Scientist: The target is a PCRF domain-containing protein from Chloroflexota, and this sequence may be one domain of it: MSSDDMLDQVQHYRSIVATYEQLRQEINKLLMKYGGGTENMPAEDLQRYRKLAHERDEIASEMRWLEQQLLDDDNEV
The starting binder is a 119-residue nanobody (VHH): EVQLVESGGGVVQPGGSLRLSCAASGSIISRYLMAWYRQAPGKQRELVALINMKGRTDSADSVKGRFTISRVNAKDTVYLQMNSLRPEDTALYYCYMLEFGSLSFEDYWGQGTLVTVSS

Modelled complex:
Amino acid sequence: MSSDDMLDQVQHYRSIVATYEQLRQEINKLLMKYGGGTENMPAEDLQRYRKLAHERDEIASEMRWLEQQLLDDDNEV
Amino acid sequence: EVQLVESGGGVVQPGGSLRLSCAASGSIISRYLMAWYRQAPGKQRELVALINMKGRTDSADSVKGRFTISRVNAKDTVYLQMNSLRPEDTALYYCYMLEFGSLSFEDYWGQGTLVTVSS
């Protein structure tokens, strides 16, 4: 597939790393606002936390896949 | 402190050749994906060629067959051999070094070396 190109994979990896770090920072800010956990979060913020955590996990899965492609796809020379 | 220093740029006529070098200090390049980017006036920086930790290479369609990236890990040096140069290859060429794995990311950029292709 055209998206399996190593150049495209590096460019994609670099772009989603930024998104991953943004999500981590947003999650941390939300947790620290309520003492580091979710038990004191109002319903609106708890819903936002769960959405952010889900998005972070999806991005993490993509990053792991790209890391494998950039290392595991080569033929021995 | 990690530093990347490019050299080998210059002025060359169309059809000519240049070999760029990127010397790394403060790091061991064998652990990194290495690449060359270029930025022409008025354009965005674009990825030109890369070489991964196992020595596999890839390059942009616009330079395929003309540019070859290589690495000599014992010298902590990456090269870009540029043949059949065209005026559109005129750009500032940057060495780039990338470490990734375990959801972590570190990258480094050189200062760039200027390549001018003109008659």
């Amino acid at each position: 597939m055209s998206s399996d190109d190593m150049l495209d994979q590096v460019q994609h990896y670099r772009s989603i790393v930024a998104t991953y770090e943004q999500l981590r920072q947003e999650i941390n800010k939300l947790l620290m606002k309520y003492g580091g956990g979710t038990e004191n979060m109002p319903a609106e913020d708890l819903q936002r936390y769960r959405k952010l955590a889900h998005e972070r996990d999806e991005i993490a899965s993509e990053m792991r896949w790209l890391e494998q492609q950039l290392l595991d796809d080569d033929n021995e020379v | 402190e990690v530093q990347l220093v490019e050299s080998g740029g210059g002025v060359v006529q169309p059809g000519g050749s240049l070999r760029l070098s990127c010397a790394a200090s403060g790091s061991i390049i064998s652990r990194y994906l290495m690449a060359w980017y270029r930025q022409a006036p008025g354009k965005q920086r674009e990825l030109v060629a890369l070489i991964n930790m196992k020595g596999r290479t890839d390059s942009a369609d616009s330079v395929k067959g003309r540019f070859t990236i290589s690495r000599v890990n014992a010298k902590d040096t990456v090269y870009l051999q540029m043949n059949s140069l065209r005026p559109e290859d005129t750009a500032l060429y940057y060495c780039y070094m990338l470490e990734f794995g375990s959801l972590s990311f570190e990258d480094y950029w050189g200062q760039g070396t200027l390549v001018t292709v003109s008659s």
Both chains are numbered sequentially as shown, not by an antibody scheme. Where does the binder sit?

Colleague: Mostly on target helices. Binder L47 and L50 lie against a greasy strip that includes target L7 and V10, and binder F100, L103 and F105 cover a second stretch around Y13, V17, M63 and L70. Charge matters too: target R14 takes hydrogen bonds with binder Y37 and Y96, while acidic D5, D73 and D74 lie near CDR2. Every structure and every outcome here is a computer prediction, not a measurement, and may be wrong.

Scientist: Take L50Y/D58N/D107V first. In the starting design, L50 covers target M6, L7 and V10. D58 hydrogen-bonds to the backbone of M6 and touches M6 and L7, though it sits near the like charge of D5. D107 only grazes R14. What happens?

Colleague: The mutant is expected to be a far weaker binder, so the starting design stays the running best. The model finds no dependable placement for it, so there are no new contacts to read. A bulkier, more polar residue 50 may fit the greasy strip poorly, but with three mutations together none can be singled out.

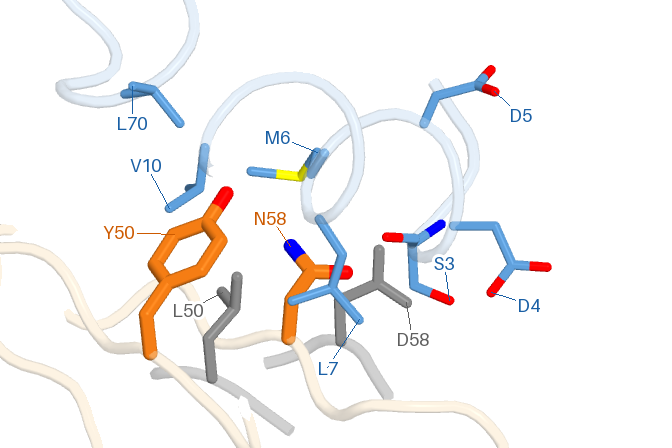
L50Y and D58N in close-up, with the old side chains gray, the new ones orange, and target residues including M6, L7 and V10 blue. Dashes in these pictures mark polar contacts in a single prediction; the text follows the consensus of the predictions, so the two can differ.

Scientist: And S59D? S59, in CDR2, has only slight contact with target L7.

Colleague: There is no real change in predicted binding, and the running best stays. D59 makes the same slight contact with L7. The position probably sits too far out for its chemistry to count for much.

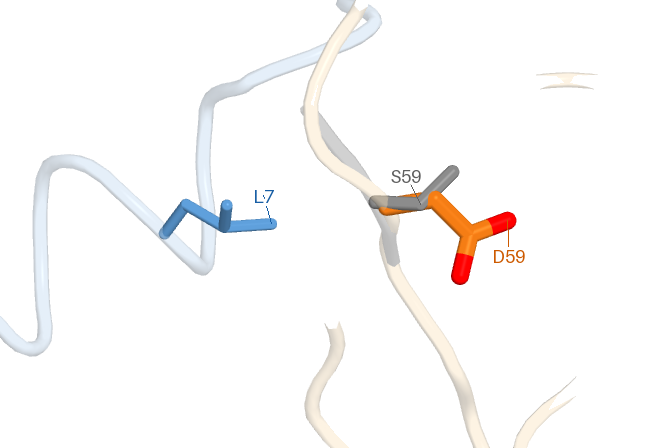
S59D in close-up, with target residue L7.

Scientist: Next is F105Y, in CDR3. F105 rests against target Y13, R14 and V17.

Colleague: This one also comes out about level, so it isn't carried forward. Y105 keeps Y13 and V17 but loses R14. Both side chains are aromatic, which may be why the swap costs so little.

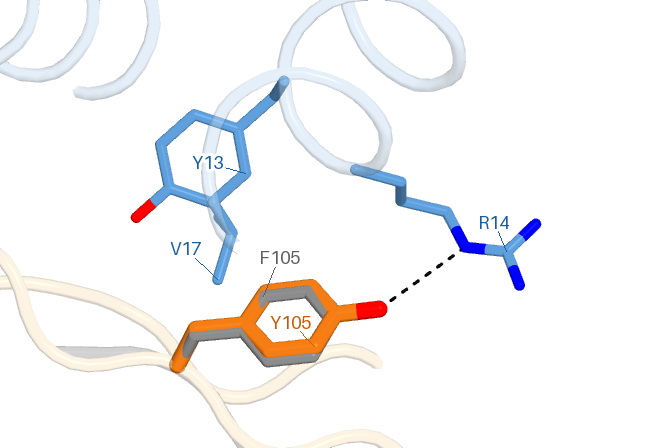
F105Y in close-up, with target residues Y13, R14 and V17.

Scientist: What about L98N? L98 is in CDR3 too, and only brushes target V10.

Colleague: The modelled interface deteriorates severely, and the mutant is dropped. No trustworthy pose comes back. Asparagine is more polar than leucine, but so light a contact doesn't explain so large a loss.

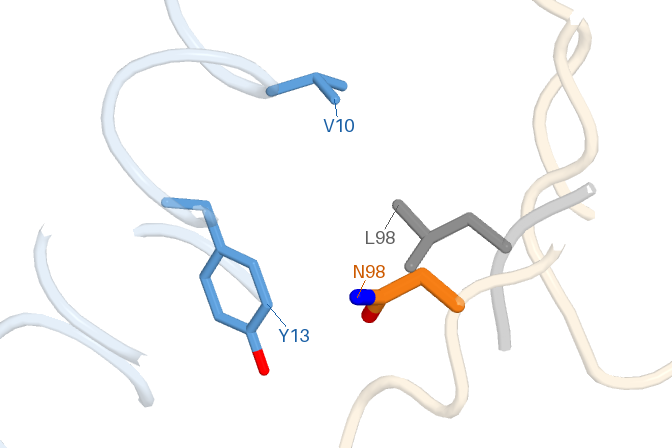
L98N in close-up, with target residues V10 and Y13.

Scientist: Now Y96W. Y96 hydrogen-bonds to target R14 and lies against it.

Colleague: The mutant is expected to be a stronger binder, and with Y96W it becomes the running best. W96 gives up the hydrogen bond but covers both V10 and R14, and its larger aromatic surface is a plausible reason for the gain. Elsewhere, binder R31 now forms salt bridges with target E67 and D73 and touches L71. In exchange, M53 loses L71, F100 loses L70 and L103 loses A60.

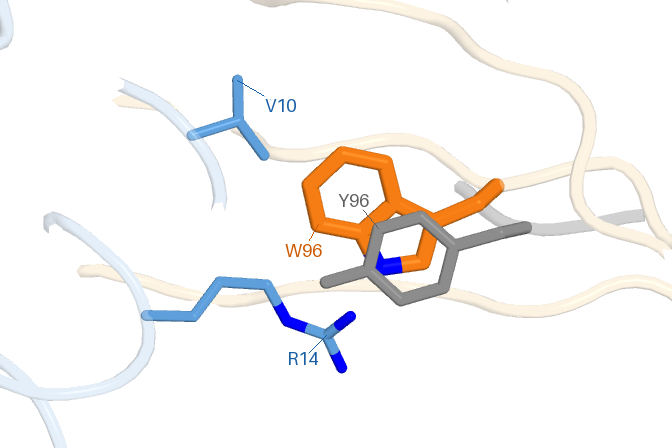
Y96W in close-up, with target residues V10 and R14.

Scientist: On that design, N52D. N52 touches target M6 and hydrogen-bonds to both the backbone of L70 and D72.

Colleague: Predicted binding collapses, and the running best stands. The model no longer places the binder with any confidence. The likely trouble is charge: an aspartate here would face the target's own D72.

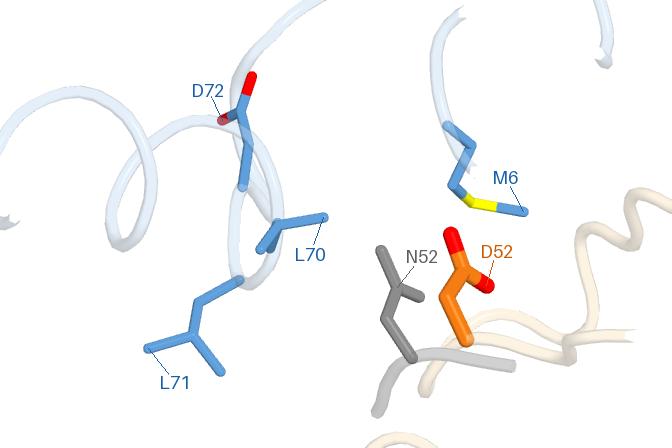
N52D in close-up, with target residues M6, L70, L71 and D72.

Scientist: R56Y, then. R56 covers target M6 and D72, hydrogen-bonds to the backbone of Q69 and forms a salt bridge with D72.

Colleague: It is expected to be a weaker binder, though not a ruined one, and isn't kept. Y56 retains only contact with D72. Binder R31 also loses its salt bridge with D73, and N52 its hydrogen bond to D72. Tyrosine has no positive charge to pair with D72, which probably accounts for some of the loss.

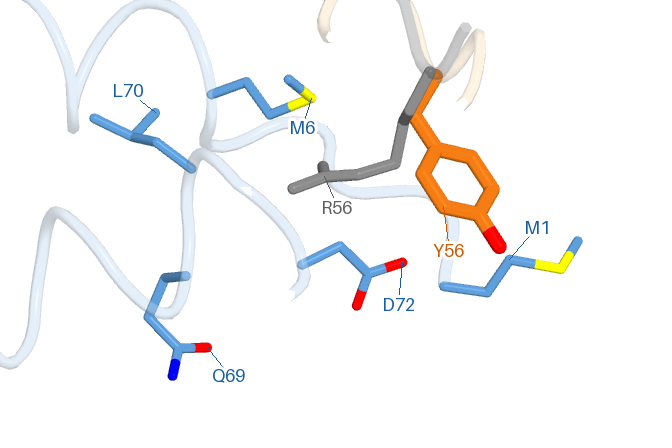
R56Y in close-up, with target residues including M6, Q69, L70 and D72.

Scientist: T57S/S104G/F105Y brings the residue 105 mutation back. In the running best, T57 just reaches target M6, S104 has no steady contact, and F105 sits against Y13 and M63.

Colleague: The modelled interface improves, and all three mutations join Y96W in the running best. S57 still just reaches M6 and G104 has no steady contact, while Y105 lies against V17 and hydrogen-bonds to E21. Two contacts disappear: D58's hydrogen bond to the backbone of L7 and D107's salt bridge with R14. The new bond to E21 may help, but F105Y alone was neutral in the starting design, so the credit can't be assigned.

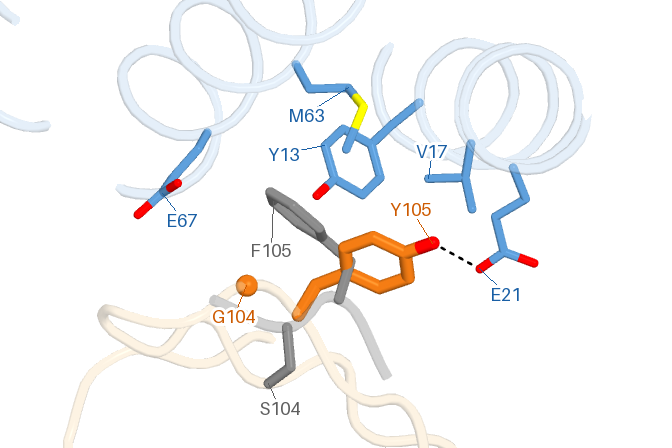
F105Y and S104G in close-up, with target residues Y13, V17, E21, M63 and E67.

Scientist: How about R31Y/L50V/S57M/D58W? R31 has its salt bridges with target E67 and D73 and touches L71. L50 covers M6, L7 and V10, and S57 skims M6. D58 rests on M6 and L7, close to the like charge of D4.

Colleague: A large predicted loss, so none of the four is carried forward. The pose can't be modelled reliably. Removing R31's positive charge, which pairs with two acids, could contribute, but the four mutations can't be told apart.

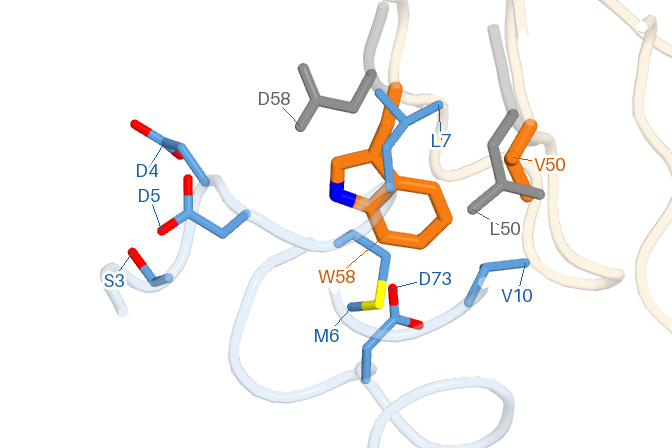
D58W and L50V in close-up, with target residues including D4, D5, M6, L7 and V10.

Scientist: L33V trims a side chain in CDR1. L33 lies against target L70 and L71.

Colleague: This mutant is expected to be a stronger binder, and L33V enters the running best. Yet V33 holds only L70, and binder L47 loses V10. The contacts therefore don't explain the gain.

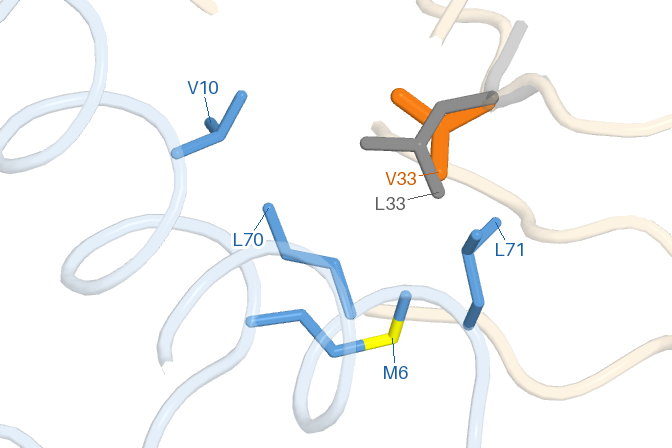
L33V in close-up, with target residues M6, V10, L70 and L71.

Scientist: And F100S? F100 is set against target Y13, E67 and L71.

Colleague: Predicted binding falls drastically, and the running best doesn't change. No credible pose survives. Serine is small and polar, so it probably can't replace the broad greasy surface of phenylalanine.

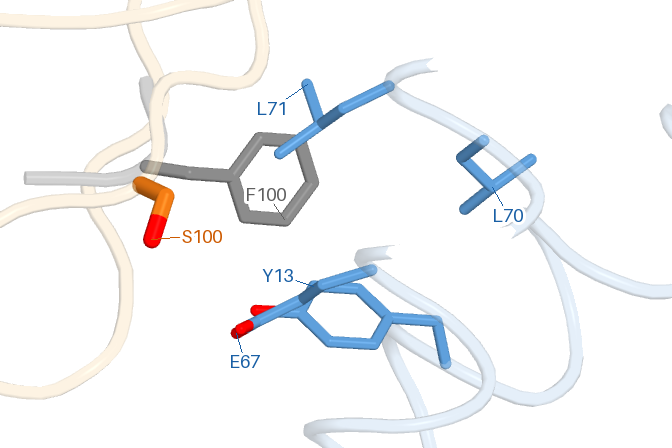
F100S in close-up, with target residues Y13, E67, L70 and L71.

Scientist: Y105K changes a residue already altered once. Y105 now touches target V17 and M63 and hydrogen-bonds to E21.

Colleague: The modelled interface deteriorates badly, and Y105 stays. The predicted placement is lost. Lysine could in principle pair with acidic E21, but it has no aromatic ring, which both F105 and Y105 offered.

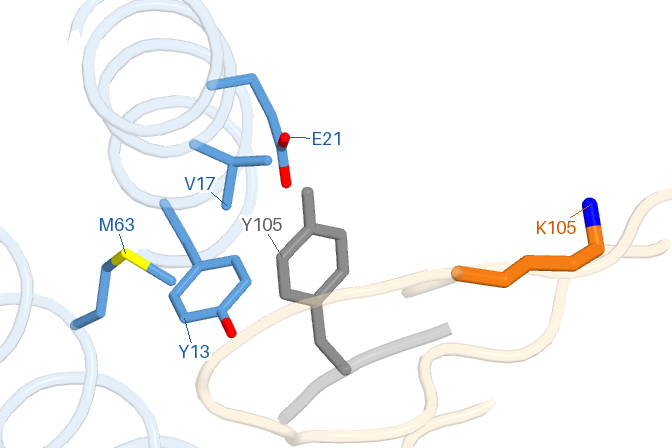
Y105K laid onto the earlier design's pose, with target residues Y13, V17, E21 and M63.

Scientist: Consider Y32N/G101I/S102P/E106V. Y32 makes faint contact with target L71, and the other three have no steady target contact.

Colleague: The mutant is expected to be a stronger binder, and all four mutations go into the running best. N32 keeps its faint contact with L71, and I101, P102 and V106 still have none that lasts. The shifts are elsewhere: D58 regains a hydrogen bond to a target backbone, now at M6, F100 regains L70, and L98 trades Y13 for R14. Y105 loses M63 and its bond to E21. The effect may be indirect, perhaps through the shape of the CDR3 loop, but the contacts don't settle it or show which mutation matters.

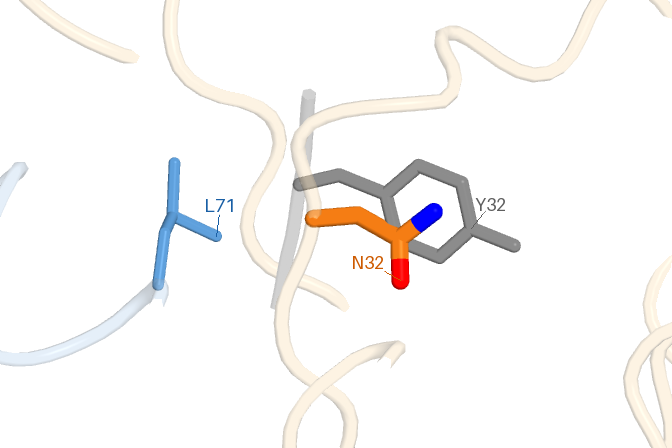
Y32N in close-up, with target residue L71.

Scientist: Then V33P/R56P/L98R/L103M. V33 lightly meets target V10, L70 and L71. R56 touches M6 and D72, with its salt bridge to D72 and its hydrogen bond to the backbone of Q69. L98 lies on R14, and L103 on Y20.

Colleague: Far weaker binding is predicted, and the running best is untouched. Again the model offers no pose worth reading. L98R would bring a positive charge up to target R14, a likely source of repulsion, but the mutant can't show how much each mutation costs.

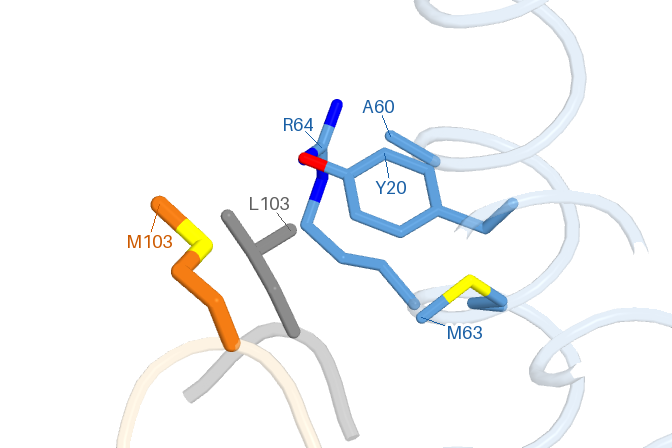
L103M laid onto the earlier design's pose, with target residues Y20, A60, M63 and R64.

Scientist: G104Q puts a long side chain where there is none. The backbone of G104 now hydrogen-bonds to target Y13.

Colleague: It is expected to be a weaker binder, so glycine remains. Q104 has only marginal contact with Y13 and the backbone bond is gone, although binder L103 picks up A60. The added bulk may keep the loop from sitting as close.

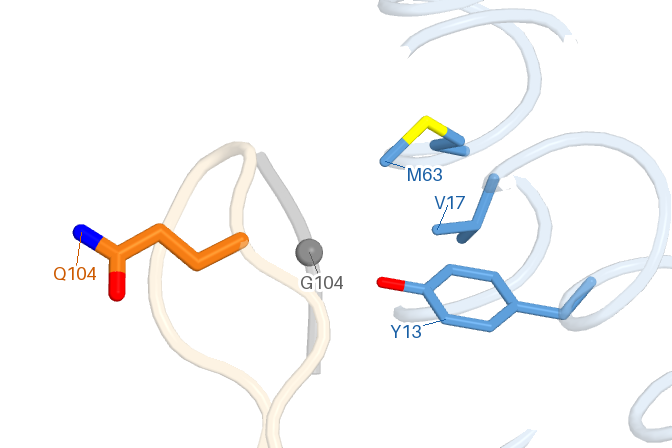
G104Q in close-up, with target residues Y13, V17 and M63.

Scientist: Does D58N do anything alone? D58 hydrogen-bonds to the backbone of target M6 and touches M6 and L7, with D5's like charge nearby.

Colleague: Predicted binding is essentially unchanged, so D58 stays. N58 keeps the hydrogen bond and the contact with M6 but drops L7, while binder K54 gains contact with D72. Keeping that hydrogen bond may be why so little changes.

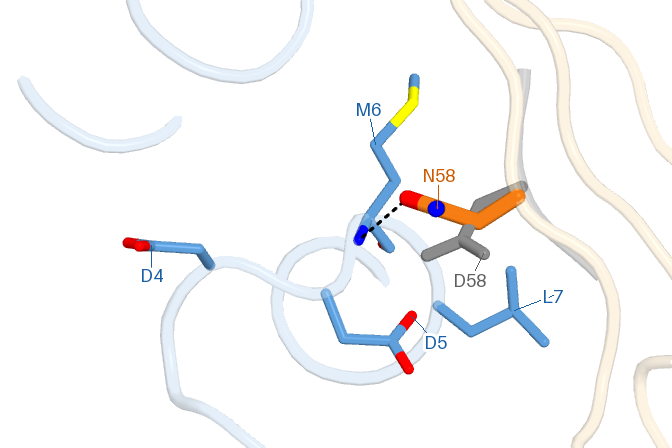
D58N in close-up, with target residues D4, D5, M6 and L7.

Scientist: L50K tests position 50 alone. L50 rests against target M6 and V10.

Colleague: The modelled interface deteriorates greatly, and the mutant is rejected. K50 keeps M6 but loses V10, and the whole pose shifts. Binder V33 gains M6 and L71, and Y37 swaps its hydrogen bond to R14 for one to the backbone of L7. R31 loses its salt bridge with D73, and L47 loses L7. A charged side chain probably suits this greasy strip poorly.

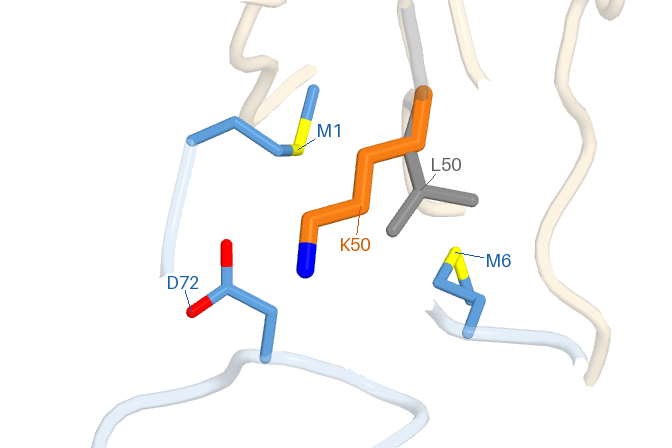
L50K in its new pose, with the old binder laid onto it and target residues M1, M6 and D72.

Scientist: And L50M, which stays greasy?

Colleague: It is still expected to be a weaker binder, and L50 is retained. M50 touches M6, V10 and also L7, and K54 gains D72. On contacts alone it looks no poorer, so they don't explain the drop.

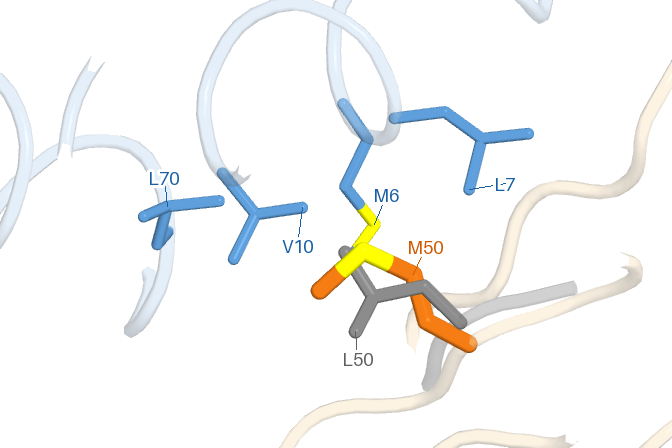
L50M in close-up, with target residues M6, L7, V10 and L70.

Scientist: So which design is the overall best?

Colleague: The one carrying Y32N/L33V/T57S/Y96W/G101I/S102P/S104G/F105Y/E106V. It is predicted to bind far better than the starting design, with a confidently modelled interface, and its sequence is: EVQLVESGGGVVQPGGSLRLSCAASGSIISRNVMAWYRQAPGKQRELVALINMKGRSDSADSVKGRFTISRVNAKDTVYLQMNSLRPEDTALYYCWMLEFIPLGYVDYWGQGTLVTVSS

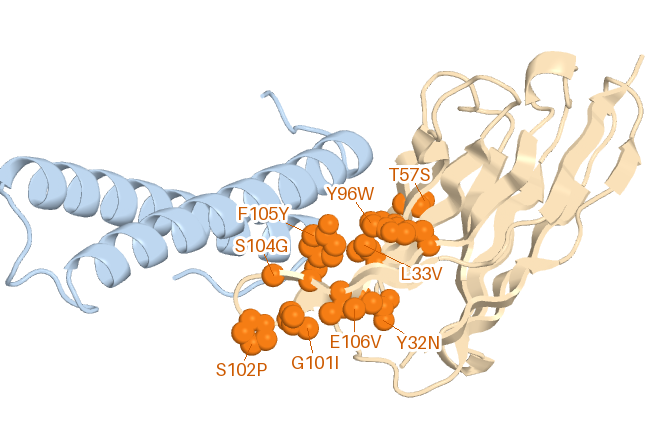
The whole final complex, with the target pale blue, the binder pale orange, and the side chains that differ from the start shown as orange spheres.

Scientist: What does this target want from a binder, then?

Colleague: The predictions favor greasy and aromatic side chains along the helices. At position 50 leucine is preferred: lysine and methionine each do worse alone, and tyrosine and valine appear only in combinations that fail. Position 96 favors tryptophan over tyrosine, against V10 and R14. Position 100 needs something like phenylalanine rather than serine, and 105 accepts phenylalanine or tyrosine but not lysine. Leucine at 98 also looks important, though its contacts don't say why, and valine at 33 is favored over leucine, equally unexplained.

Around the target's acidic D72 and D73, the predictions favor positive or neutral polar groups. R56 pairs with D72, and N52 should not become aspartate. R31 probably helps through E67 and D73, but it was changed only alongside other residues.

Position 58 takes aspartate or asparagine, either of which can hydrogen-bond to the backbone of M6, and 59 seems indifferent. At 104, glycine is favored over glutamine. The gains from the two winning combinations belong to each set as a whole. Above all, avoid negative charge beside D72, and polar or charged replacements where the binder meets the greasy strip.